How can a small protein grip a surface that combines an exposed strand edge, greasy patches and scattered charges? The strand offers backbone hydrogen bonds, the patches need side chains that fit, and buried polar groups need partners. Here that surface belongs to a LysR-family DNA-binding transcriptional regulator from Pseudomonadota.

Target sequence: MNQLDPLTAVAAPSRLDFDLLQTFVAICESGNFSKAAERVHRTPSAVSLQVKKLEEMLGRELFRREARSVTLTGDGEVLLGYARRMQKLCDETMHHFKLPPMEGRVRFGAPFDSGVVAIPELLSRFARTHPHVEVDVRLDSSTALRRRCLAGEIDLVLVSCDDGHTERMEIVHTEPLVWVGLRHGRAQGHSPLPLALADHGCSWRGRALAALDAAGVSYRISYSSEFCQGQIAAVRADLAIAPLPLSVVEPPLVCLDESTGLPPLGSYDVQLMRRVGAGPMADALALHITDCFRALRGRGARLFA

Starting binder, a 64-residue miniprotein: MKKKKKKVRIYVASYPGMNPLDKKFAKLIEKYLEEAVQKMKSSDLEEELYRAVEEFEKELKKKR

The two are predicted to dock like this:
Amino acid sequence: MNQLDPLTAVAAPSRLDFDLLQTFVAICESGNFSKAAERVHRTPSAVSLQVKKLEEMLGRELFRREARSVTLTGDGEVLLGYARRMQKLCDETMHHFKLPPMEGRVRFGAPFDSGVVAIPELLSRFARTHPHVEVDVRLDSSTALRRRCLAGEIDLVLVSCDDGHTERMEIVHTEPLVWVGLRHGRAQGHSPLPLALADHGCSWRGRALAALDAAGVSYRISYSSEFCQGQIAAVRADLAIAPLPLSVVEPPLVCLDESTGLPPLGSYDVQLMRRVGAGPMADALALHITDCFRALRGRGARLFA
Amino acid sequence: MKKKKKKVRIYVASYPGMNPLDKKFAKLIEKYLEEAVQKMKSSDLEEELYRAVEEFEKELKKKR
């Protein structure tokens, strides 16, 4: 295959059969090939063939062969996450076209920093396409937003949590988390290491401090701000370094890497989480947000700051 | 515009101990979002947000 031919790389085996995914999910949820076969209206032998076909198509084993019961491999767990998201999108699509024009109020939450870059455009566009829907927006920490959503106080939230995704969350953005300092700055050379962080509820803080603890690096909090803009200001003043998304790094800021003695921070996910029983207005807003993030990613636009 | 309902209502959370610059920035964000969503001109508010970020930097440099 010629690596310079993107059409060949994109078009080849793109037909992941949705029926195969539905069978796969049925097996995982029922824990039994025979019960899955009943659920999808096929024989057990047909279900086994569908699984084999899916495994051949993906080039990976999805179930452990030596287990007494149905047991997923690591690749099987990854596929289950994708398959559930595809099922949810199909359901949301059907709800969109079958529902009457929406009217009412939906409660939406997003991280403090998102209000300047991402949120204005997405909300403006949603308001135009849903003129009878009112949106209450709360900007808060990810921890507080997750807690309020679980408590039923907010219908839909964007959060940057370290928990990974769950069945009720959808990843809408993934980005490297990096140590950010001032070019030729002195802050990164101090011990204890001076940090600019949010006080509570930020997964970047938790991940950054856990990484420093594991690496044996002493630190102090030299500045607290709930907003990236305040944290960046502390970095630009050479008062601190900060764990921030790679996309906010521009001169005179630099990404500090392992050559400076700092541990890597990996990537973080921005996740969209629905309240249990949120309903069709939240579903419509969630789909809209997902589409907006796809558009922002294509432009290379910053989500934060 | 008493007859028009706001389609988007904005609240930025505030915590005890939140620094004064964060509180000021939060109020600017509330205003900015409401104006931006209603497709009003927001260039003046974007400049105010930019100046608020510059104030953060100046204040922090005094603490060196």
């Amino acid at each position: 295959m010629n690596q310079l031919d993107p059409l060949t790389a994109v078009a080849a085996p793109s037909r992941l059969d949705f029926d195969l995914l539905q069978t796969f999910v049925a097996i995982c949820e029922s824990g039994n090939f025979s019960k899955a076969a009943e659920r999808v209206h096929r024989t057990p032998s047909a279900v086994s063939l569908q699984v084999k076909k899916l495994e051949e198509m993906l080039g990976r084993e999805l179930f452990r062969r030596e287990a007494r019961s149905v047991t997923l491999t690591g690749d099987g767990e990854v596929l289950l996450g994708y398959a559930r998201r595809m099922q949810k999108l199909c359901d949301e699509t059907m709800h969109h076209f079958k529902l009457p024009p929406m009217e009412g109020r939906v409660r939406f939450g997003a991280p403090f920093d998102s209000g300047v870059v991402a949120i204005p455009e997405l909300l403006s566009r949603f308001a135009r396409t849903h003129p009878h829907v009112e949106v209450d927006v709360r900007l808060d920490s990810s921890t507080a937003l997750r807690r309020r959503c679980l408590a039923g106080e907010i219908d839909l939230v964007l959060v940057s949590c370290d928990d990974g995704h769950t069945e009720r969350m959808e990843i809408v953005h993934t980005e490297p988390l990096v140590w950010v300092g001032l070019r030729h700055g002195r802050a990164q050379g101090h011990s204890p290491l001076p940090l600019a962080l949010a006080d509570h509820g930020c997964s970047w803080r938790g991940r950054a401090l856990a990484a420093l603890d594991a690496a044996g690096v002493s630190y102090r909090i030299s500045y607290s701000s709930e907003f990236c803009q305040g944290q960046i200001a502390a970095v630009r003043a050479d008062l601190a370094i900060a764990p921030l998304p790679l996309s906010v790094v521009e001169p005179p800021l630099v990404c500090l890497d392992e050559s400076t003695g700092l541990p890597p921070l990996g990537s973080y996910d921005v996740q969209l989480m629905r309240r249990v029983g949120a309903g069709p207005m939240a579903d419509a807003l969630a789909l809209h947000i997902t589409d907006c993030f796809r558009a922002l990613r294509g432009r290379g636009a910053r989500l934060f700051a | 515009m008493k007859k028009k309902k706001k389609k988007v209502r904005i609240y930025v959370a505030s915590y005890p101990g939140m620094n004064p610059l964060d509180k000021k920035f939060a109020k600017l964000i509330e205003k900015y979002l409401e104006e931006a969503v209603q497709k009003m001109k927001s260039s003046d508010l974007e400049e105010e947000l930019y100046r608020a970020v510059e104030e953060f930097e100046k204040e922090l440099k005094k603490k060196r």

All structures and binding changes here are computed, not measured. Each mutant is built on the current lead and compared with it. Residues written like F112 are the target's, while numbered positions are the binder's.

What follows from A to R at position 36 and E to D at position 57? The modelled interaction is essentially unchanged, so the starting design stays. Arginine rests on P120 as alanine did. The shorter aspartate loses the A233 contact and the R236 salt bridge, suggesting that this bridge is dispensable.

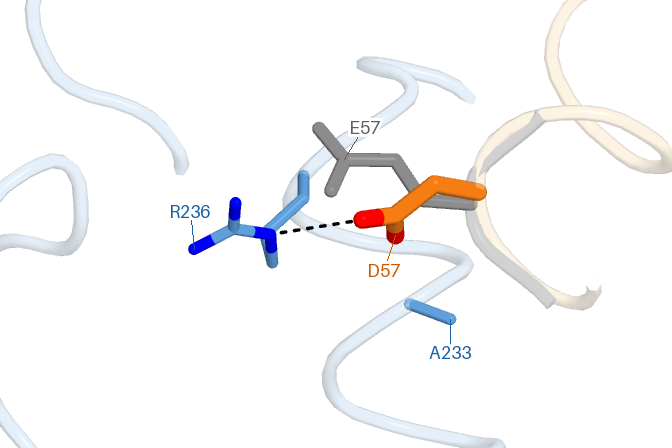
E to D at position 57 near A233 and R236, with the old side chain gray, the new one orange and target residues blue. Dashes in these pictures mark polar contacts in a single prediction; only those that persist from model to model count as bonds in the text.

How do R to W at position 9 and L to D at position 49 fare? The modelled interaction gets much weaker. Tryptophan keeps the strand's backbone hydrogen bonds to V135 and V137 and removes a positive charge near R105. Aspartate replaces a leucine that grazed V116, and a charge may suit this greasy area poorly, though either mutation could be responsible.

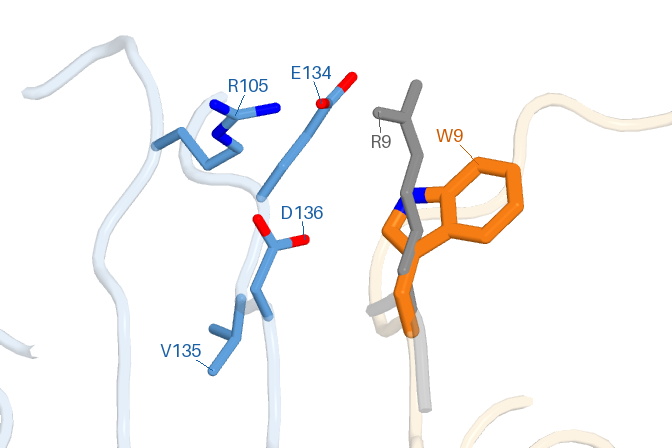
R to W at position 9, with R105, E134, V135 and D136.

What about L to V at position 49, E to D at position 54 and R to Q at position 64? The modelled interaction gets stronger, and this mutant becomes the current lead. Valine settles against V116 and Q229, and aspartate forms a salt bridge with R236 where glutamate had no lasting partner. Both plausibly help. Glutamine, like arginine, only brushes A237.

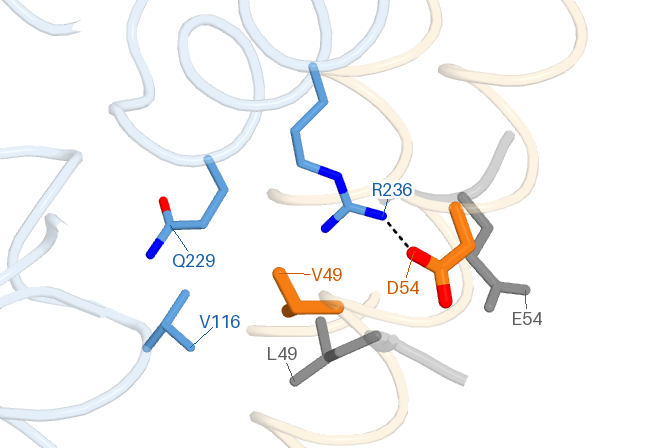
L to V at position 49 and E to D at position 54, with V116, Q229 and R236.

What comes of A to G at position 13 and D to M at position 22? The modelled interaction is far weaker, with no reliable bound arrangement. Alanine lay against F112 and D140, while aspartate hydrogen-bonded to S225 and the E226 backbone. Methionine cannot replace those bonds and glycine may loosen the loop, so both are suspects.

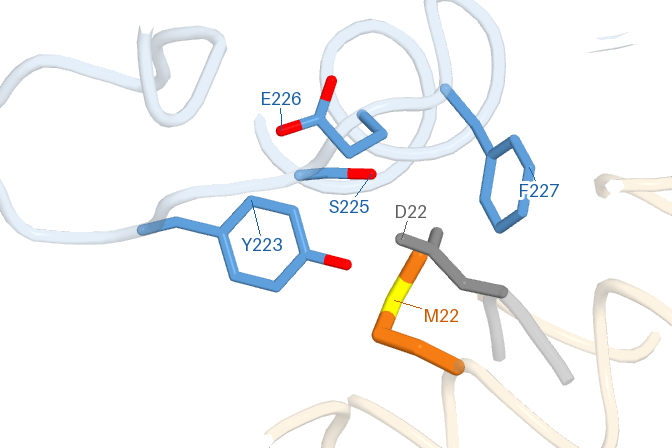
D to M at position 22, with Y223, S225, E226 and F227.

What happens with V to I at position 8 and Y to H at position 15? The modelled interaction weakens. Isoleucine adds V135 to its L123 contact. Histidine keeps tyrosine's F112 contact and D140 hydrogen bond but loses H200, perhaps because it is shorter.

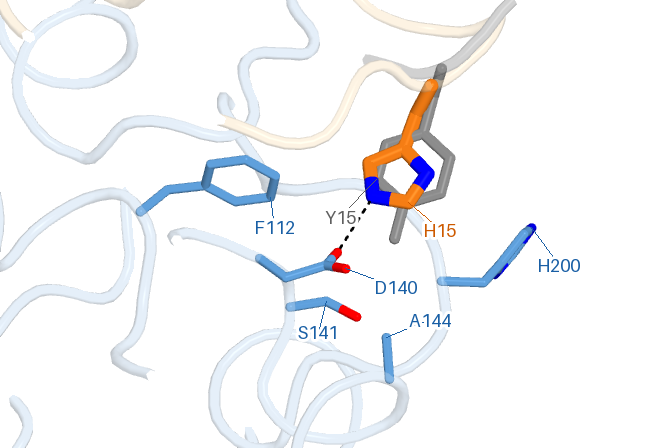
Y to H at position 15, with F112, D140 and H200.

And K to Y at position 5 with E to D at position 46? The result is a weaker modelled interaction. Lysine had a salt bridge with E134, and glutamate had one with R302 while touching V116 and V117. Neither replacement holds a steady contact, so the lost charge pairs are a likely cost.

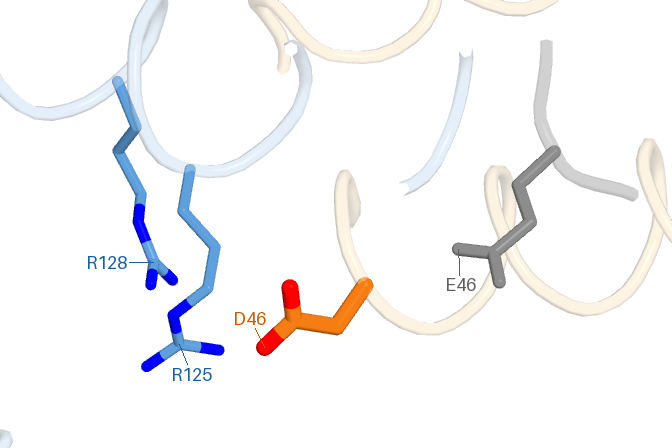
E to D at position 46, with R125 and R128, the old binder overlaid on the new pose.

What do A to S at position 13, L to F at position 21 and K to R at position 61 do? The modelled interaction holds about level, and the current lead stays. Serine trades F112 packing for hydrogen bonds to R138 and D140. Phenylalanine meets G230, which leucine only skimmed, and arginine bonds to the R236 backbone. Contacts with L139 fade elsewhere, so gains and losses may cancel.

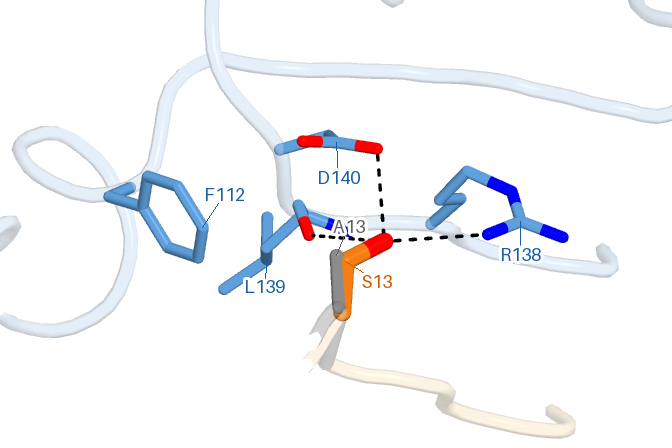
A to S at position 13, with F112, R138, L139 and D140.

How does the binder take K to G at position 6, R to G at position 9 and A to F at position 26? Its modelled interaction weakens sharply. Phenylalanine gains F112 and position 9 keeps its backbone bonds, but position 5 loses the E134 salt bridge. Two flexible glycines may unsettle the strand and the loop before it.

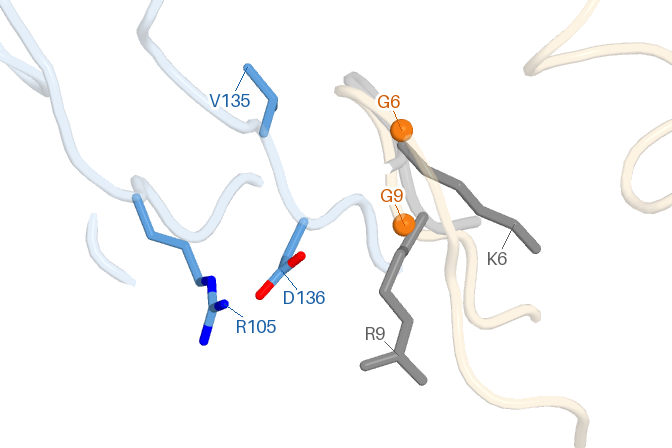
R to G at position 9 and K to G at position 6, with R105, V135 and D136.

What results from L to F at position 21 and V to I at position 37? The modelled interaction strengthens, and both mutations are carried forward. The ring lies on Q229 and G230, where glycine's lack of a side chain presumably leaves room. Isoleucine keeps L123 and adds S124. The same phenylalanine appeared earlier in a mutant with no net gain, so it cannot take sole credit.

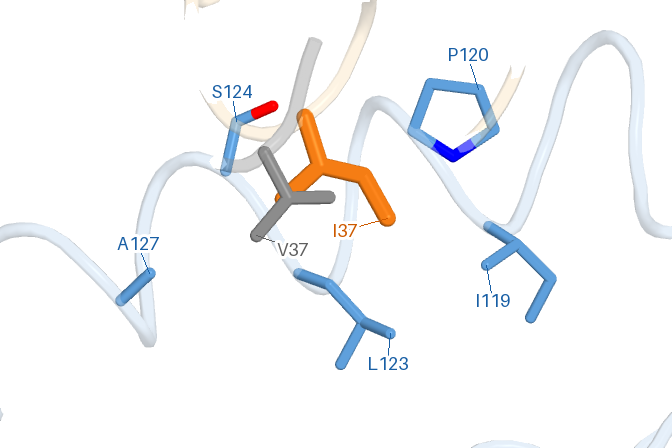
V to I at position 37, with P120, L123 and S124.

What if F to L at position 21 is paired with I to F at position 29? The modelled interaction becomes much weaker. Leucine gives up Q229 and G230. The new ring presses on V116 and L139, which isoleucine hardly reached, but its bulk may shift the binder, since position 40 loses S124 and R128.

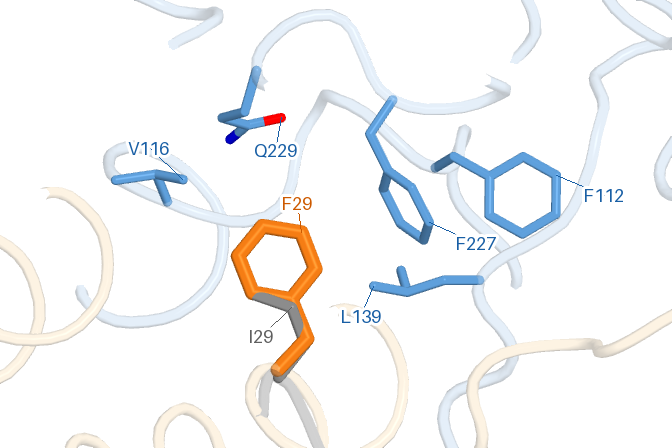
I to F at position 29, with F112, V116, L139 and F227.

What is the effect of Y to K at position 11 and Y to Q at position 50? The modelled interaction scarcely moves, and neither is kept. Lysine drops tyrosine's packing on R138 but retains the backbone bonds to V137 and L139, which seem to matter more. Position 50 makes little contact either way.

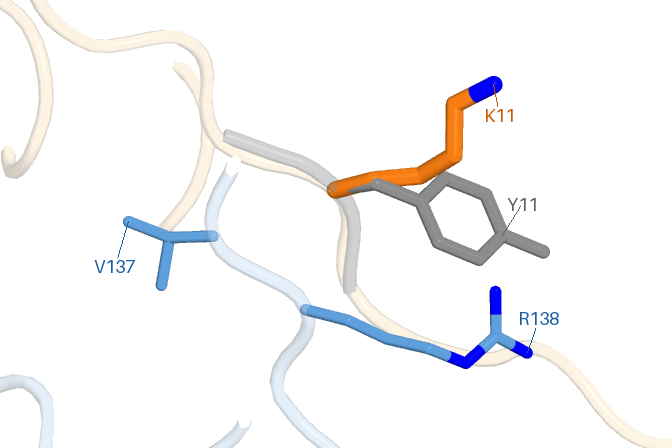
Y to K at position 11, with V137 and R138.

How about K to H at position 6 and Y to R at position 15? The modelled interaction gets weaker. Position 6 stays peripheral, while arginine loses tyrosine's hold on F112 and H200 and only grazes D140. This patch appears to prefer a large ring to a positive charge.

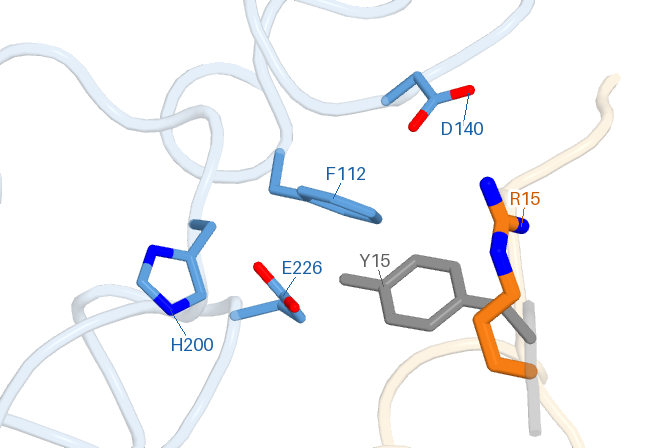
Y to R at position 15, with F112, D140, H200 and E226.

Where do R to N at position 9, Y to N at position 15 and E to W at position 57 lead? They give a far weaker modelled interaction. Position 9 exchanges a D136 salt bridge for a hydrogen bond, position 15 loses F112 and H200, and tryptophan keeps A233 and A237 but not R236. Any of these could contribute.

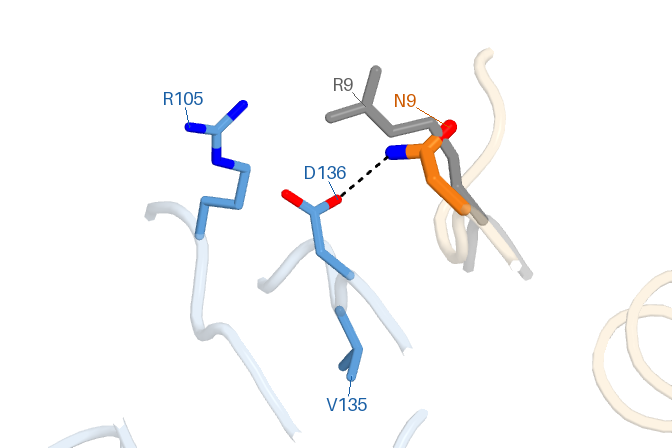
R to N at position 9, with R105, V135 and D136.

What changes with V to I at position 12 and M to E at position 40? The modelled interaction stays much the same, as does the current lead. Isoleucine keeps F112 and L139 but loses F227, and glutamate abandons methionine's contacts with S124 and R128. New contacts from position 32 to V116 and P120 may compensate.

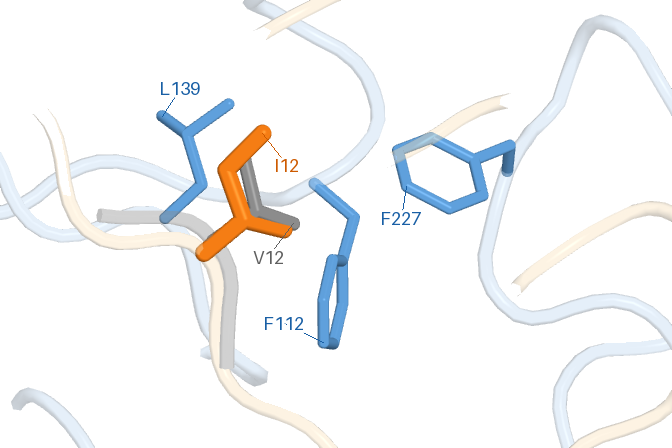
V to I at position 12, with F112, L139 and F227.

What do K to W at position 7, F to I at position 21 and A to N at position 36 bring? A much weaker modelled interaction results. Tryptophan trades lysine's P131 contact for L123 and A127. Asparagine finds no partner where alanine skimmed P120, and isoleucine loses Q229 and G230. Removing the ring at position 21 again accompanies a large loss, though never as a lone mutation.

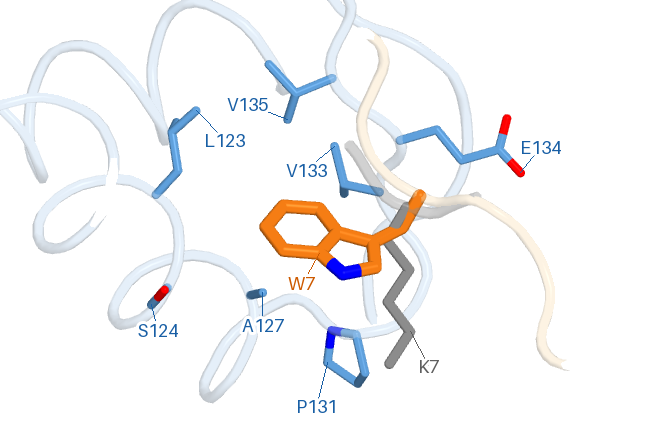
K to W at position 7, with L123, A127, P131 and V135.

What happens with F to E at position 56 and E to V at position 57? The modelled interaction gets stronger, and this mutant takes over as the current lead. Glutamate hydrogen-bonds to Y223, against which phenylalanine only packed, and still touches A233. Valine keeps the contacts with A233, R236 and A237, and may suit the two alanines better than a charged group does.

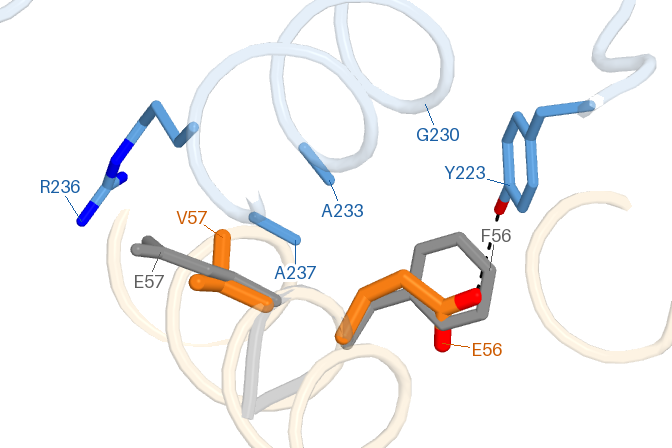
F to E at position 56 and E to V at position 57, with Y223, A233, R236 and A237.

That mutant is the best overall, with a confidently predicted interface and a far stronger modelled interaction than the start. It carries F21, I37, V49, D54, E56, V57 and Q64 as its new binder residues.

Final sequence: MKKKKKKVRIYVASYPGMNPFDKKFAKLIEKYLEEAIQKMKSSDLEEEVYRAVDEEVKELKKKQ

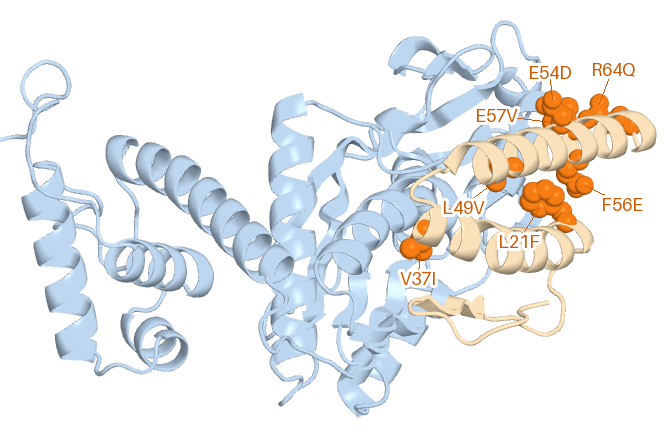
The final complex, with the target pale blue, the binder pale orange and the changed side chains as orange spheres.

What does this target want from a binder? The predictions favor backbone pairing from positions 7 to 13 along V135, V137 and L139, with arginine kept at 9. They favor small nonpolar side chains at 12 and 13 against F112, tyrosine at 15 reaching H200, aspartate at 22 bonding to S225, and phenylalanine at 21 over G230. Aliphatic side chains suit position 37 on L123, 49 on V116 and 57 on A233, while acids suit 54 beside R236 and 56 beside Y223.

The predictions disfavor glycine in or next to the strand, charge at 49, a bulky ring at 29, and losing the contacts made by 15, 21 or 22. Every mutant combines mutations, so each preference remains an inference.